Mutating an antibody Fv against a bacterial cytochrome c domain

The starting design was an antibody Fv placed against a cytochrome c domain-containing protein from Pseudomonadota. Every structure and binding effect described here was computed, not measured.

Target: MKQRPRFQASGVHHAGAKAGKAIFMNGVTSEQIPACMECHGANGQGASTFPDIAGQRYRYIVQQLTYFHNGTRKNELMNQIAKNITVPQMKEVAAYLSSL

Starting design: VH: EVQLQQSGAELVKAGASVKLSCPASGLNFLVNNFHWVKQRPEQGLEWIGRILTFIGKLKFDPKFQGKATITADTSSNTAYLQLSSLTSEDTAVYYCARSITPYMDYWGQGTTLTVSS VL: DIQMTQSSSSFSVSLGDRVTITCKATEDTDIVAAWYQQKPGSAPRLLISGANKLATGVPSRFSGSGSGKDYTLSITSLQTEDVATYYCQQSLKPPSTFGGGTKLEIK

This is the structural model for those sequences.
């Protein structure tokens, strides 16, 4: 995955950021959703081969999670992870990450 | 259902090394954290470290660096804990546990290690 | 390292009691905290994740609360099978750390 430049937050607050933080930090065990921070770092800053996703644009994040979910974007790890994430949860995670 | 069937009890002389195993079954994910947790007799739980399988990423408690080596074989879904230069302080039950979140949701039964002089 | 402190090492309790166990962190753990139950001779069992979410199969008489540095596990009607040792844990920052444990004993 190509590293994208971090964008400064626009001041627009997207609904669901609190729920998105919970998913990012904790995952959802009952839905087989791993915690994103295990690979992307506690602040979304990336690590080693895992990209920095903190502060990325909301619509881009939703789109990329959708593409991982449906296989349009290929990455064996992210495809497996994303297949259990629902569209509302994608939006919640995107709300959180875009606010960073 | 995820099951972790840890290897059997070990009685080992001080100064030797031991390798404990934790084969897992029922895993539905390519990537799993396997944790190792030490519990000395009548004592609390002590996190040793974890390995994130497939990726091979390790995290350790610094006090076990040099004492403990964590490895995994992704093809057999087995995690390993090797302990070196054993002393009486290493006498404990060693648990393995799996997580896909920060929380250990499946635990093995524990392996009792006794270090004799 | 983040230290987790459970102020009481044991409680004497009666069946039917409401029991509250507290755990204090040296740093904000951002609700990345859990509670485990351990009975003698057995492995720990996850009870609570994310400070307040019950794990699968855990009776509703258990609940968790807290944020920041302060976390609480509550049992609202103690049953005989709840006699065990309870550990809190933070998993926000490696090394992951456990509290010292709180043992419940029947009076």
């Amino acid at each position: 995955m190509k590293q994208r430049p971090r964008f400064q937050a626009s001041g627009v607050h997207h609904a669901g950021a609190k729920a998105g933080k919970a998913i990012f930090m904790n995952g959802v065990t009952s839905e087989q959703i791993p915690a994103c921070m295990e690979c992307h770092g506690a602040n979304g800053q990336g690590a080693s081969t895992f990209p920095d996703i903190a502060g990325q644009r909301y619509r881009y994040i939703v789109q990329q999670l959708t593409y991982f979910h449906n296989g349009t974007r290929k990455n064996e790890l992210m495809n497996q992870i994303a297949k259990n994430i629902t569209v509302p949860q994608m939006k919640e995670v995107a709300a959180y990450l875009s606010s960073l | 259902e995820v099951q972790l069937q840890q290897s059997g009890a070990e009685l080992v002389k001080a100064g030797a090394s031991v390798k404990l195993s934790c084969p897992a079954s029922g895993l539905n994910f390519l990537v799993n954290n396997f944790h190792w947790v030490k519990q000395r007799p009548e004592q609390g739980l002590e996190w040793i470290g974890r390995i994130l399988t497939f990726i091979g990423k390790l995290k350790f408690d610094p006090k076990f660096q040099g004492k403990a080596t964590i490895t995994a074989d992704t093809s057999s879904n087995t995690a390993y804990l090797q302990l070196s230069s054993l002393t009486s302080e290493d006498t404990a039950v060693y648990y393995c546990a799996r997580s896909i979140t920060p929380y250990m949701d499946y635990w093995g039964q524990g392996t009792t290690l006794t270090v004799s002089s | 390292d983040i230290q987790m402190t459970q102020s009481s090492s044991s409680f004497s309790v009666s069946l039917g009691d409401r029991v509250t166990i507290t755990c204090k962190a040296t740093e904000d753990t951002d609700i990345v905290a859990a509670w485990y139950q351990q009975k003698p001779g057995s492995a720990p069992r996850l009870l609570i994740s994310g400070a307040n979410k019950l794990a699968t199969g855990v009776p509703s008489r258990f609940s968790g609360s807290g944020s920041g540095k302060d976390y609480t596990l509550s049992i609202t009607s103690l049953q005989t099978e709840d006699v065990a040792t309870y550990y809190c844990q933070q998993s926000l920052k490696p090394p992951s750390t456990f509290g010292g444990g709180t043992k419940l004993e029947i009076k």

Each chain is numbered sequentially. H: and L: mark the antibody's heavy and light chains, and residues without a prefix belong to the target.

The heavy chain made most of the initial contacts. CDR-H1 lay against Q32, P34 and the helix bearing E76, L77 and Q80, while CDR-H2 covered F50 and L77. CDR-H3 ran along the stretch from N26 to A35. H:N33 and H:R50 bonded to E38, and L:D30 formed a salt bridge with K21. Each mutant was built on the best design so far, called the reference.

With H:I100V/H:P102Y/L:A51D/L:K93Y in place, predicted binding was stronger than for the starting design. In CDR-H3, H:Y102 kept the proline's packing on N26 and A35, and its longer, hydroxyl-bearing side chain also packed against and hydrogen-bonded to E38. H:V100 still lay on Q32 and P34 but lost a backbone bond to A35. In CDR-L2, L:D51 gained hydrogen bonds to the backbone of T29 and S30, whereas L:Y93 in CDR-L3 only grazed M25. The new polar contacts plausibly helped, and all four mutations were carried forward.

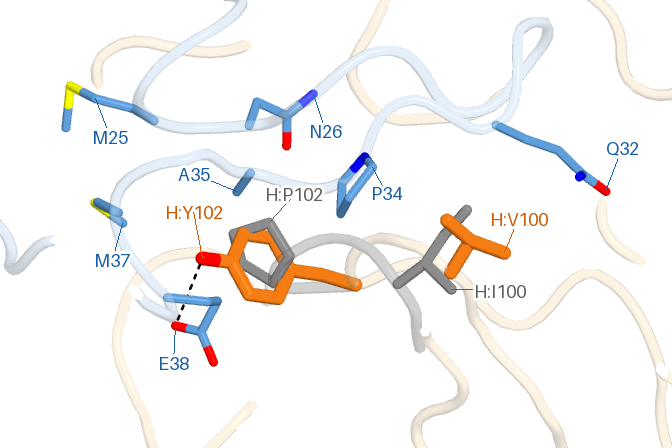
H:P102Y and H:I100V near N26, P34, A35 and E38, with old side chains gray, new ones orange and target residues blue. Dashes in these pictures mark polar contacts in a single prediction; only those that persist from model to model count as bonds in the text.

Judged against the new reference, H:N28Q/H:F29W/L:G50R/L:K53R conferred greatly diminished binding in the prediction. H:F29 had nestled against P34, Q80 and I81, and L:K53 against S30, while H:N28 and L:G50 were marginal contacts. Every replacement was larger, so crowding was possible, but the mutant could not be placed reliably enough to tell.

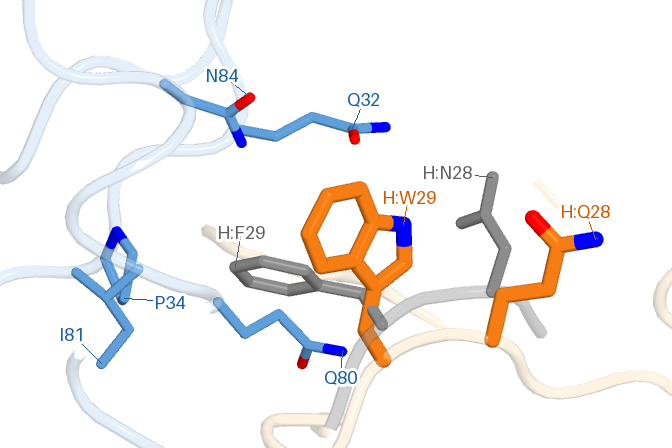
H:F29W and H:N28Q beside Q32, P34, Q80 and I81.

L:G50N/L:D51W amounted to a large predicted downgrade, with no dependable binding orientation. Tryptophan could not be expected to reproduce the aspartate's bonds to the T29 and S30 backbone, and asparagine added a side chain where glycine had skimmed N26.

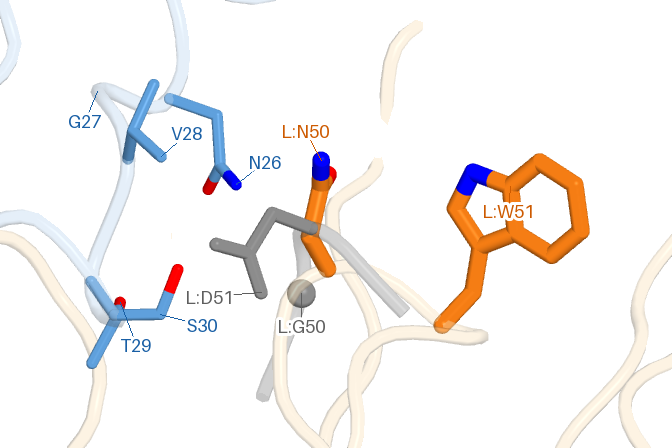
L:D51W and L:G50N laid onto the earlier design's pose, near N26 through S30.

With H:Y102I/L:D51L in place, modelled binding was far weaker than for the reference. Both mutations replaced a hydrogen-bonding group with hydrocarbon, one facing E38 and the other the T29 and S30 backbone. Losing those bonds was a likely cause, though the resulting complex was too uncertain to inspect.

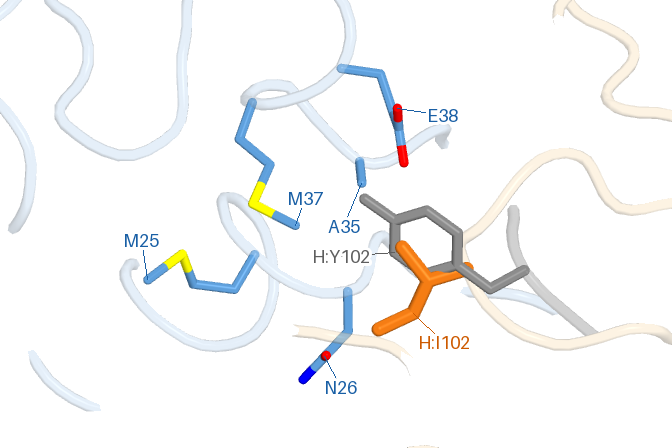
H:Y102I among N26, A35, M37 and E38.

Relative to the reference, H:F54M/L:L92F sharply reduced predicted binding and left the pose unresolved. The ring of H:F54 had rested on L77, and L:L92 in CDR-L3 on M25. Both positions stayed hydrophobic, which suggested that shape also mattered at one or both.

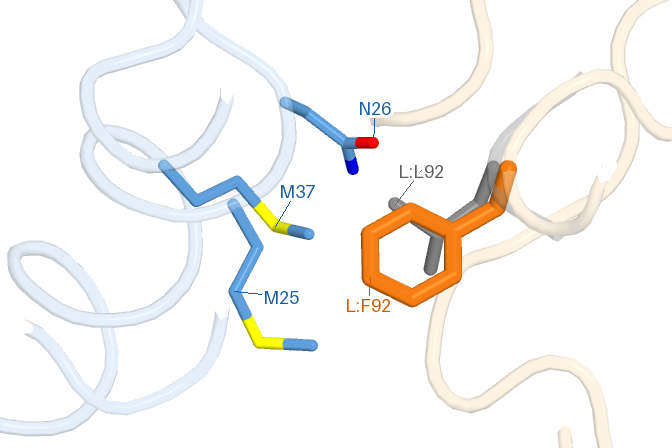
L:L92F beside M25, N26 and M37.

H:N33M/H:L52M counted as a predicted upgrade. In the reference, neither position, in CDR-H1 and CDR-H2 respectively, had held a steady contact, but both methionines packed on E38. Their flexible chains probably suited the glutamate's hydrocarbon stem. Elsewhere H:R98 gained a hydrogen bond to Q32, H:Y102 shifted its packing from N26 to M37, and L:K53 left S30. This mutant became the reference.

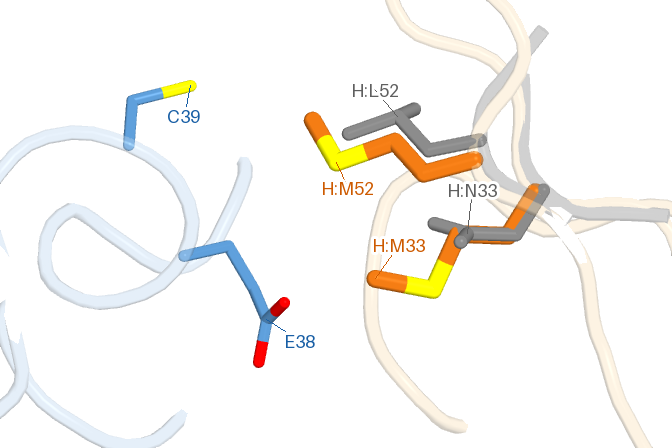
H:L52M and H:N33M around E38 and C39.

With H:Y102L/H:Y103H/H:D105E/L:I31V in place, computed binding was much weaker than for the reference. H:L102 still touched E38 but lost the hydrogen bond and the packing on A35 and M37. H:H103 bonded to N26 without the tyrosine's packing, and H:E105 lay on T29 instead of bonding to Q32. L:V31 in CDR-L1 kept its N26 contact, so the thinner CDR-H3 interface seemed the likelier cause.

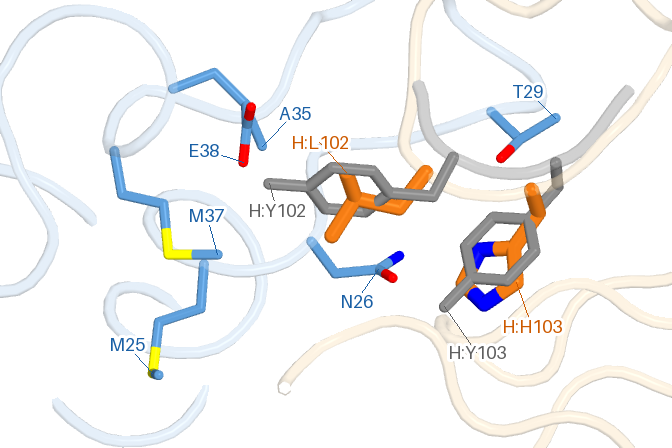
H:Y102L and H:Y103H near N26, T29, A35, M37 and E38.

Judged against the reference, H:R98T/L:L92F conferred much poorer predicted binding. Threonine at the base of CDR-H3, far shorter than arginine, lost the hydrogen bond to Q32. L:F92 packed on M25 and M37 just as leucine had. Farther away, H:F29 came off P34, Q80 and I81, a loss that new contacts elsewhere apparently did not offset.

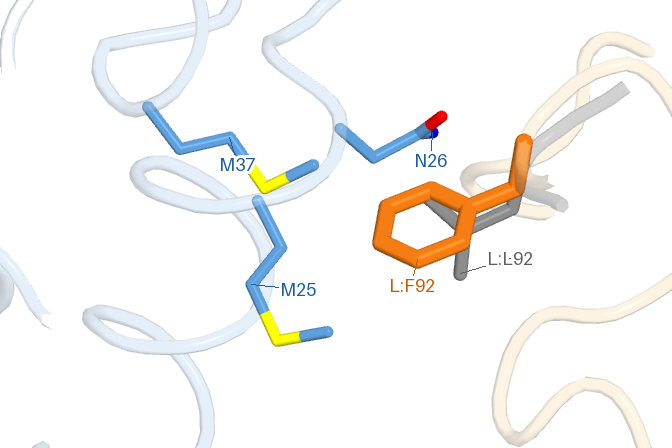
L:L92F with M25, N26 and M37.

H:L30T/H:M52K/H:K57N/L:G50T was a steep downgrade in the model, and no credible pose emerged. It shortened the leucine that had covered E76, L77 and Q80, replaced a methionine packed on E38, and removed the salt bridge from H:K57 in CDR-H2 to that glutamate. It also put a branched side chain near N26. Any of these could have contributed.

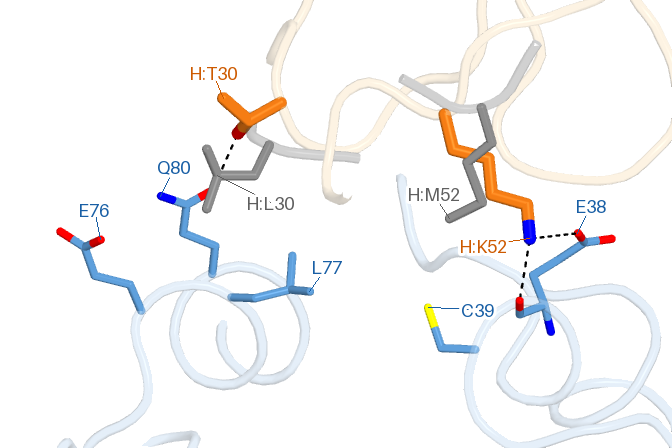
H:L30T and H:M52K with E38, E76, L77 and Q80.

With H:R50E/L:D51S in place, binding was predicted to be far weaker, and its geometry was uncertain. H:R50 in CDR-H2 had formed a salt bridge with E38, so glutamate there probably turned attraction into repulsion. L:D51 by then only brushed N26 through T29, although the serine's share of the loss could not be separated.

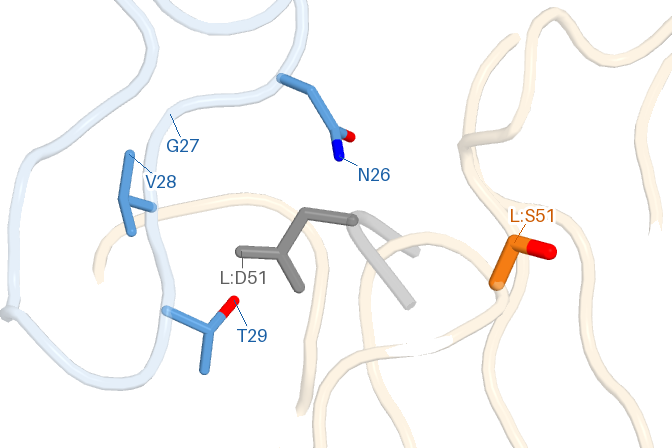
L:D51S laid onto the earlier design's pose, beside N26 through T29.

Compared with the reference, H:F29W/H:D105N/L:I31L/L:K53Q conferred essentially no change in predicted binding. H:W29 held Q80 and exchanged P34 and I81 for Q32. H:N105 gave up the Q32 bond to rest on T29, L:L31 reached A22 as well as N26, and L:Q53 shed only faint contacts. Gains and losses seemed to balance, and the reference stood. Tryptophan could therefore fit here and was unlikely to explain the earlier H:F29W mutant's decline by itself.

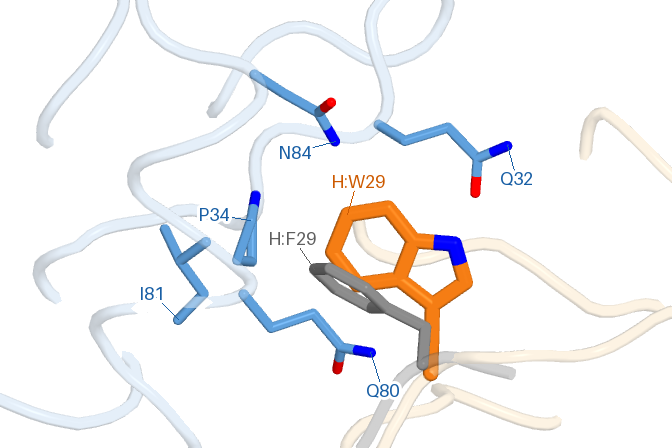
H:F29W beside Q32, P34, Q80 and I81.

H:L30P/L:Y93K came out as neutral in the prediction and was not kept. Proline retained the packing on L77 and Q80 but lost E76 and the backbone hydrogen bond to Q80, consistent with its lack of an amide hydrogen. Restoring L:K93 removed only a glancing contact with M25, suggesting that the tyrosine had contributed little.

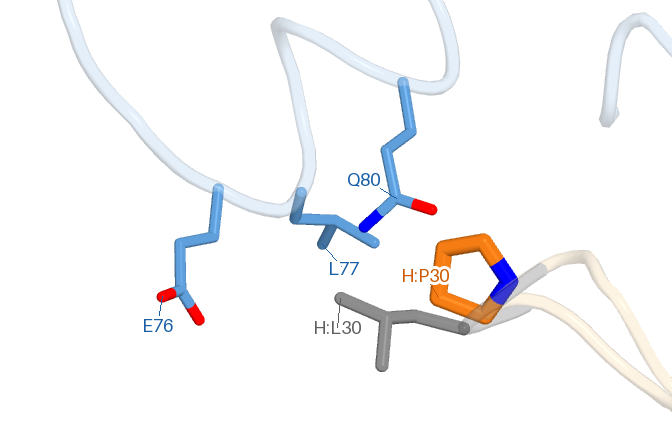
H:L30P against E76, L77 and Q80.

With H:F29W/H:I55S/H:Y103L/L:Y93Q in place, modelled binding fell far below the reference, without a trustworthy pose. H:I55 had packed on the target's F50, and H:Y103 had both packed on and bonded to N26. Serine offered little hydrophobic surface and leucine no hydroxyl. These were the stronger suspects, since H:F29W and a change at L:93 had each been tolerated in other mutants.

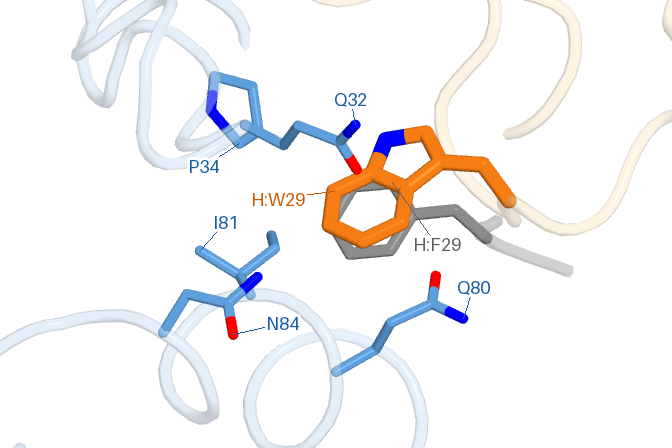
H:F29W near Q32, P34, Q80 and I81.

Judged against the reference, L:G50M/L:D51F greatly diminished expected binding. Two small residues that had skirted N26 through T29 became large hydrophobic ones. The model settled on no clear arrangement, but the result suggested that CDR-L2 had little room for bulk beside this largely polar surface.

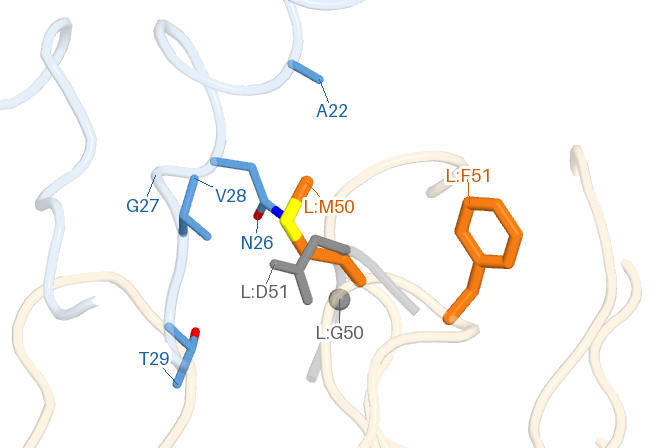
L:D51F and L:G50M laid onto the earlier design's pose, near A22 and N26 through T29.

H:V100T/H:T101Q/L:G50D/L:L54W registered as a major predicted downgrade, with the pose left in doubt. It added a hydroxyl where valine had lain on Q32 and P34, and lengthened the threonine that had fitted against G27 and bonded to T29. In CDR-L2 it put charge near N26 and bulk near S30. No single mutation could be blamed.

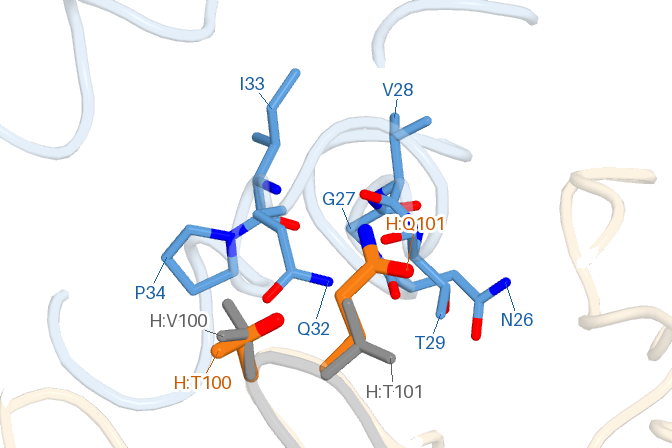
H:T101Q and H:V100T laid onto the earlier design's pose, near G27, T29, Q32 and P34.

With L:V32S/L:Y93H in place, predicted binding was stronger than for the reference. L:32 in CDR-L1 made no steady contact before or after, and L:H93 dropped the tyrosine's light touch on M25. H:Y102 moved from M37 back onto N26, while H:R50 lost its salt bridge to E38. These contacts did not explain the gain, which may have been indirect. The mutant became the reference.

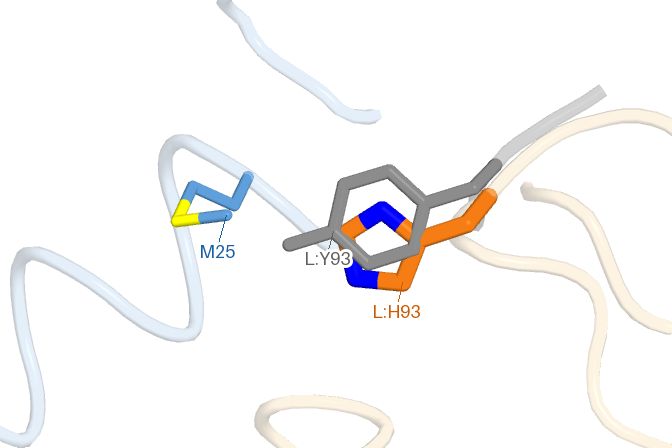
L:Y93H near M25.

Against this reference, H:R98S/L:L92I conferred diminished binding in the model. L:I92 extended its packing from M25 to N26 and M37, and the H:R50 salt bridge returned, but H:S98 could not reach Q32. As in the mutant carrying H:R98T, H:F29 left P34, Q80 and I81. The arginine may have helped seat CDR-H1, although L:92 changed in both mutants too.

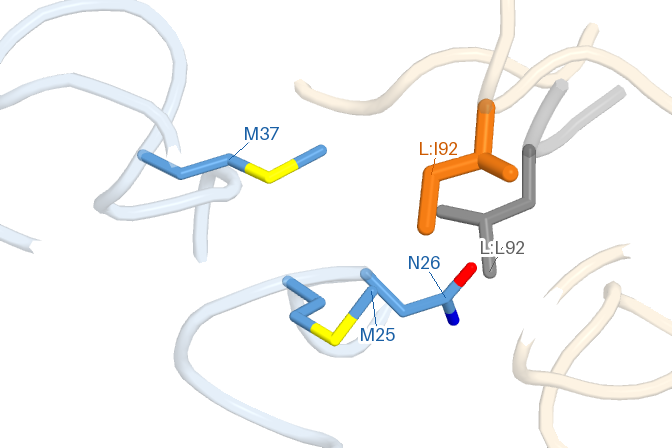
L:L92I beside M25, N26 and M37.

H:F54L/L:L54E proved a large downgrade to predicted binding. H:L54 still packed on L77, and L:E54 lost only a slight contact with S30. H:F29 again lost P34, Q80 and I81, this time with H:R98 unchanged. The smaller side chain on L77 or the new charge in CDR-L2 may have shifted how the Fv sat.

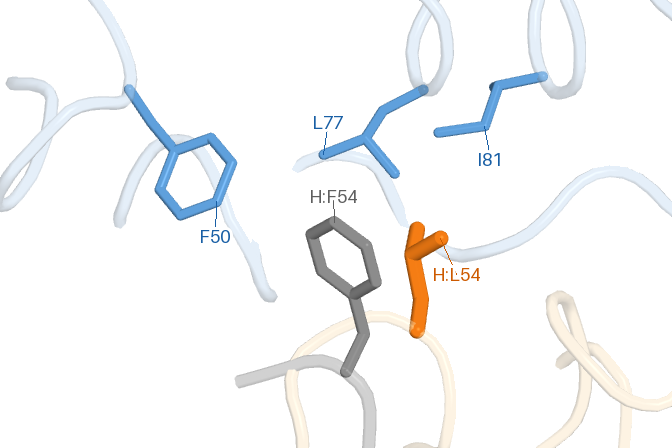
H:F54L among F50, L77 and I81.

The best design overall combined H:N33M/H:L52M/H:I100V/H:P102Y with L:V32S/L:A51D/L:K93H. It was predicted to bind far better than the starting design, with a confidently modelled interface.

Final design: VH: EVQLQQSGAELVKAGASVKLSCPASGLNFLVNMFHWVKQRPEQGLEWIGRIMTFIGKLKFDPKFQGKATITADTSSNTAYLQLSSLTSEDTAVYYCARSVTYYMDYWGQGTTLTVSS VL: DIQMTQSSSSFSVSLGDRVTITCKATEDTDISAAWYQQKPGSAPRLLISGDNKLATGVPSRFSGSGSGKDYTLSITSLQTEDVATYYCQQSLHPPSTFGGGTKLEIK

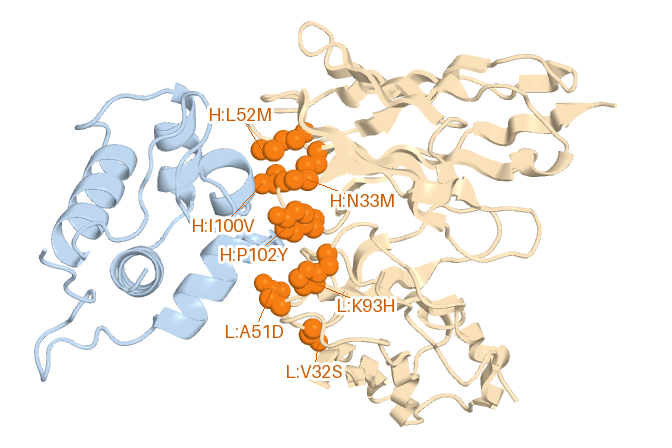
The final complex, with the target pale blue, the binder pale orange and side chains that differ from the start as orange spheres.

For this target, the predictions favored hydrophobic cover over P34, F50, L77 and I81, supplied by H:F29, H:L30, H:V31, H:F54, H:I55 and H:V100. Tryptophan at H:29 and proline at H:30 were tolerated in some combinations, but mutants that replaced the ring at H:54 or pulled H:29 entirely off its patch fared worse.

Around E38, they favored methionines at H:33 and H:52 for packing, H:K57 for a salt bridge and H:Y102 for a hydrogen bond. The stretch from N26 to Q32 suited side chains that could hydrogen-bond, with H:Y103 on N26, H:T101 on T29, and H:R98 and H:D105 on Q32. The light chain supported the edge, with L:L92 on M25, L:I31 on N26 and L:K53 paired with E31, and did best with L:G50 and L:D51 kept.

The predictions argued against bulk at L:50 and L:51, an acidic residue at H:50, aliphatic replacements for the CDR-H3 tyrosines, and short side chains at H:98. Because mutations always came in groups, these preferences were inferred from recurring patterns and contacts rather than established one residue at a time.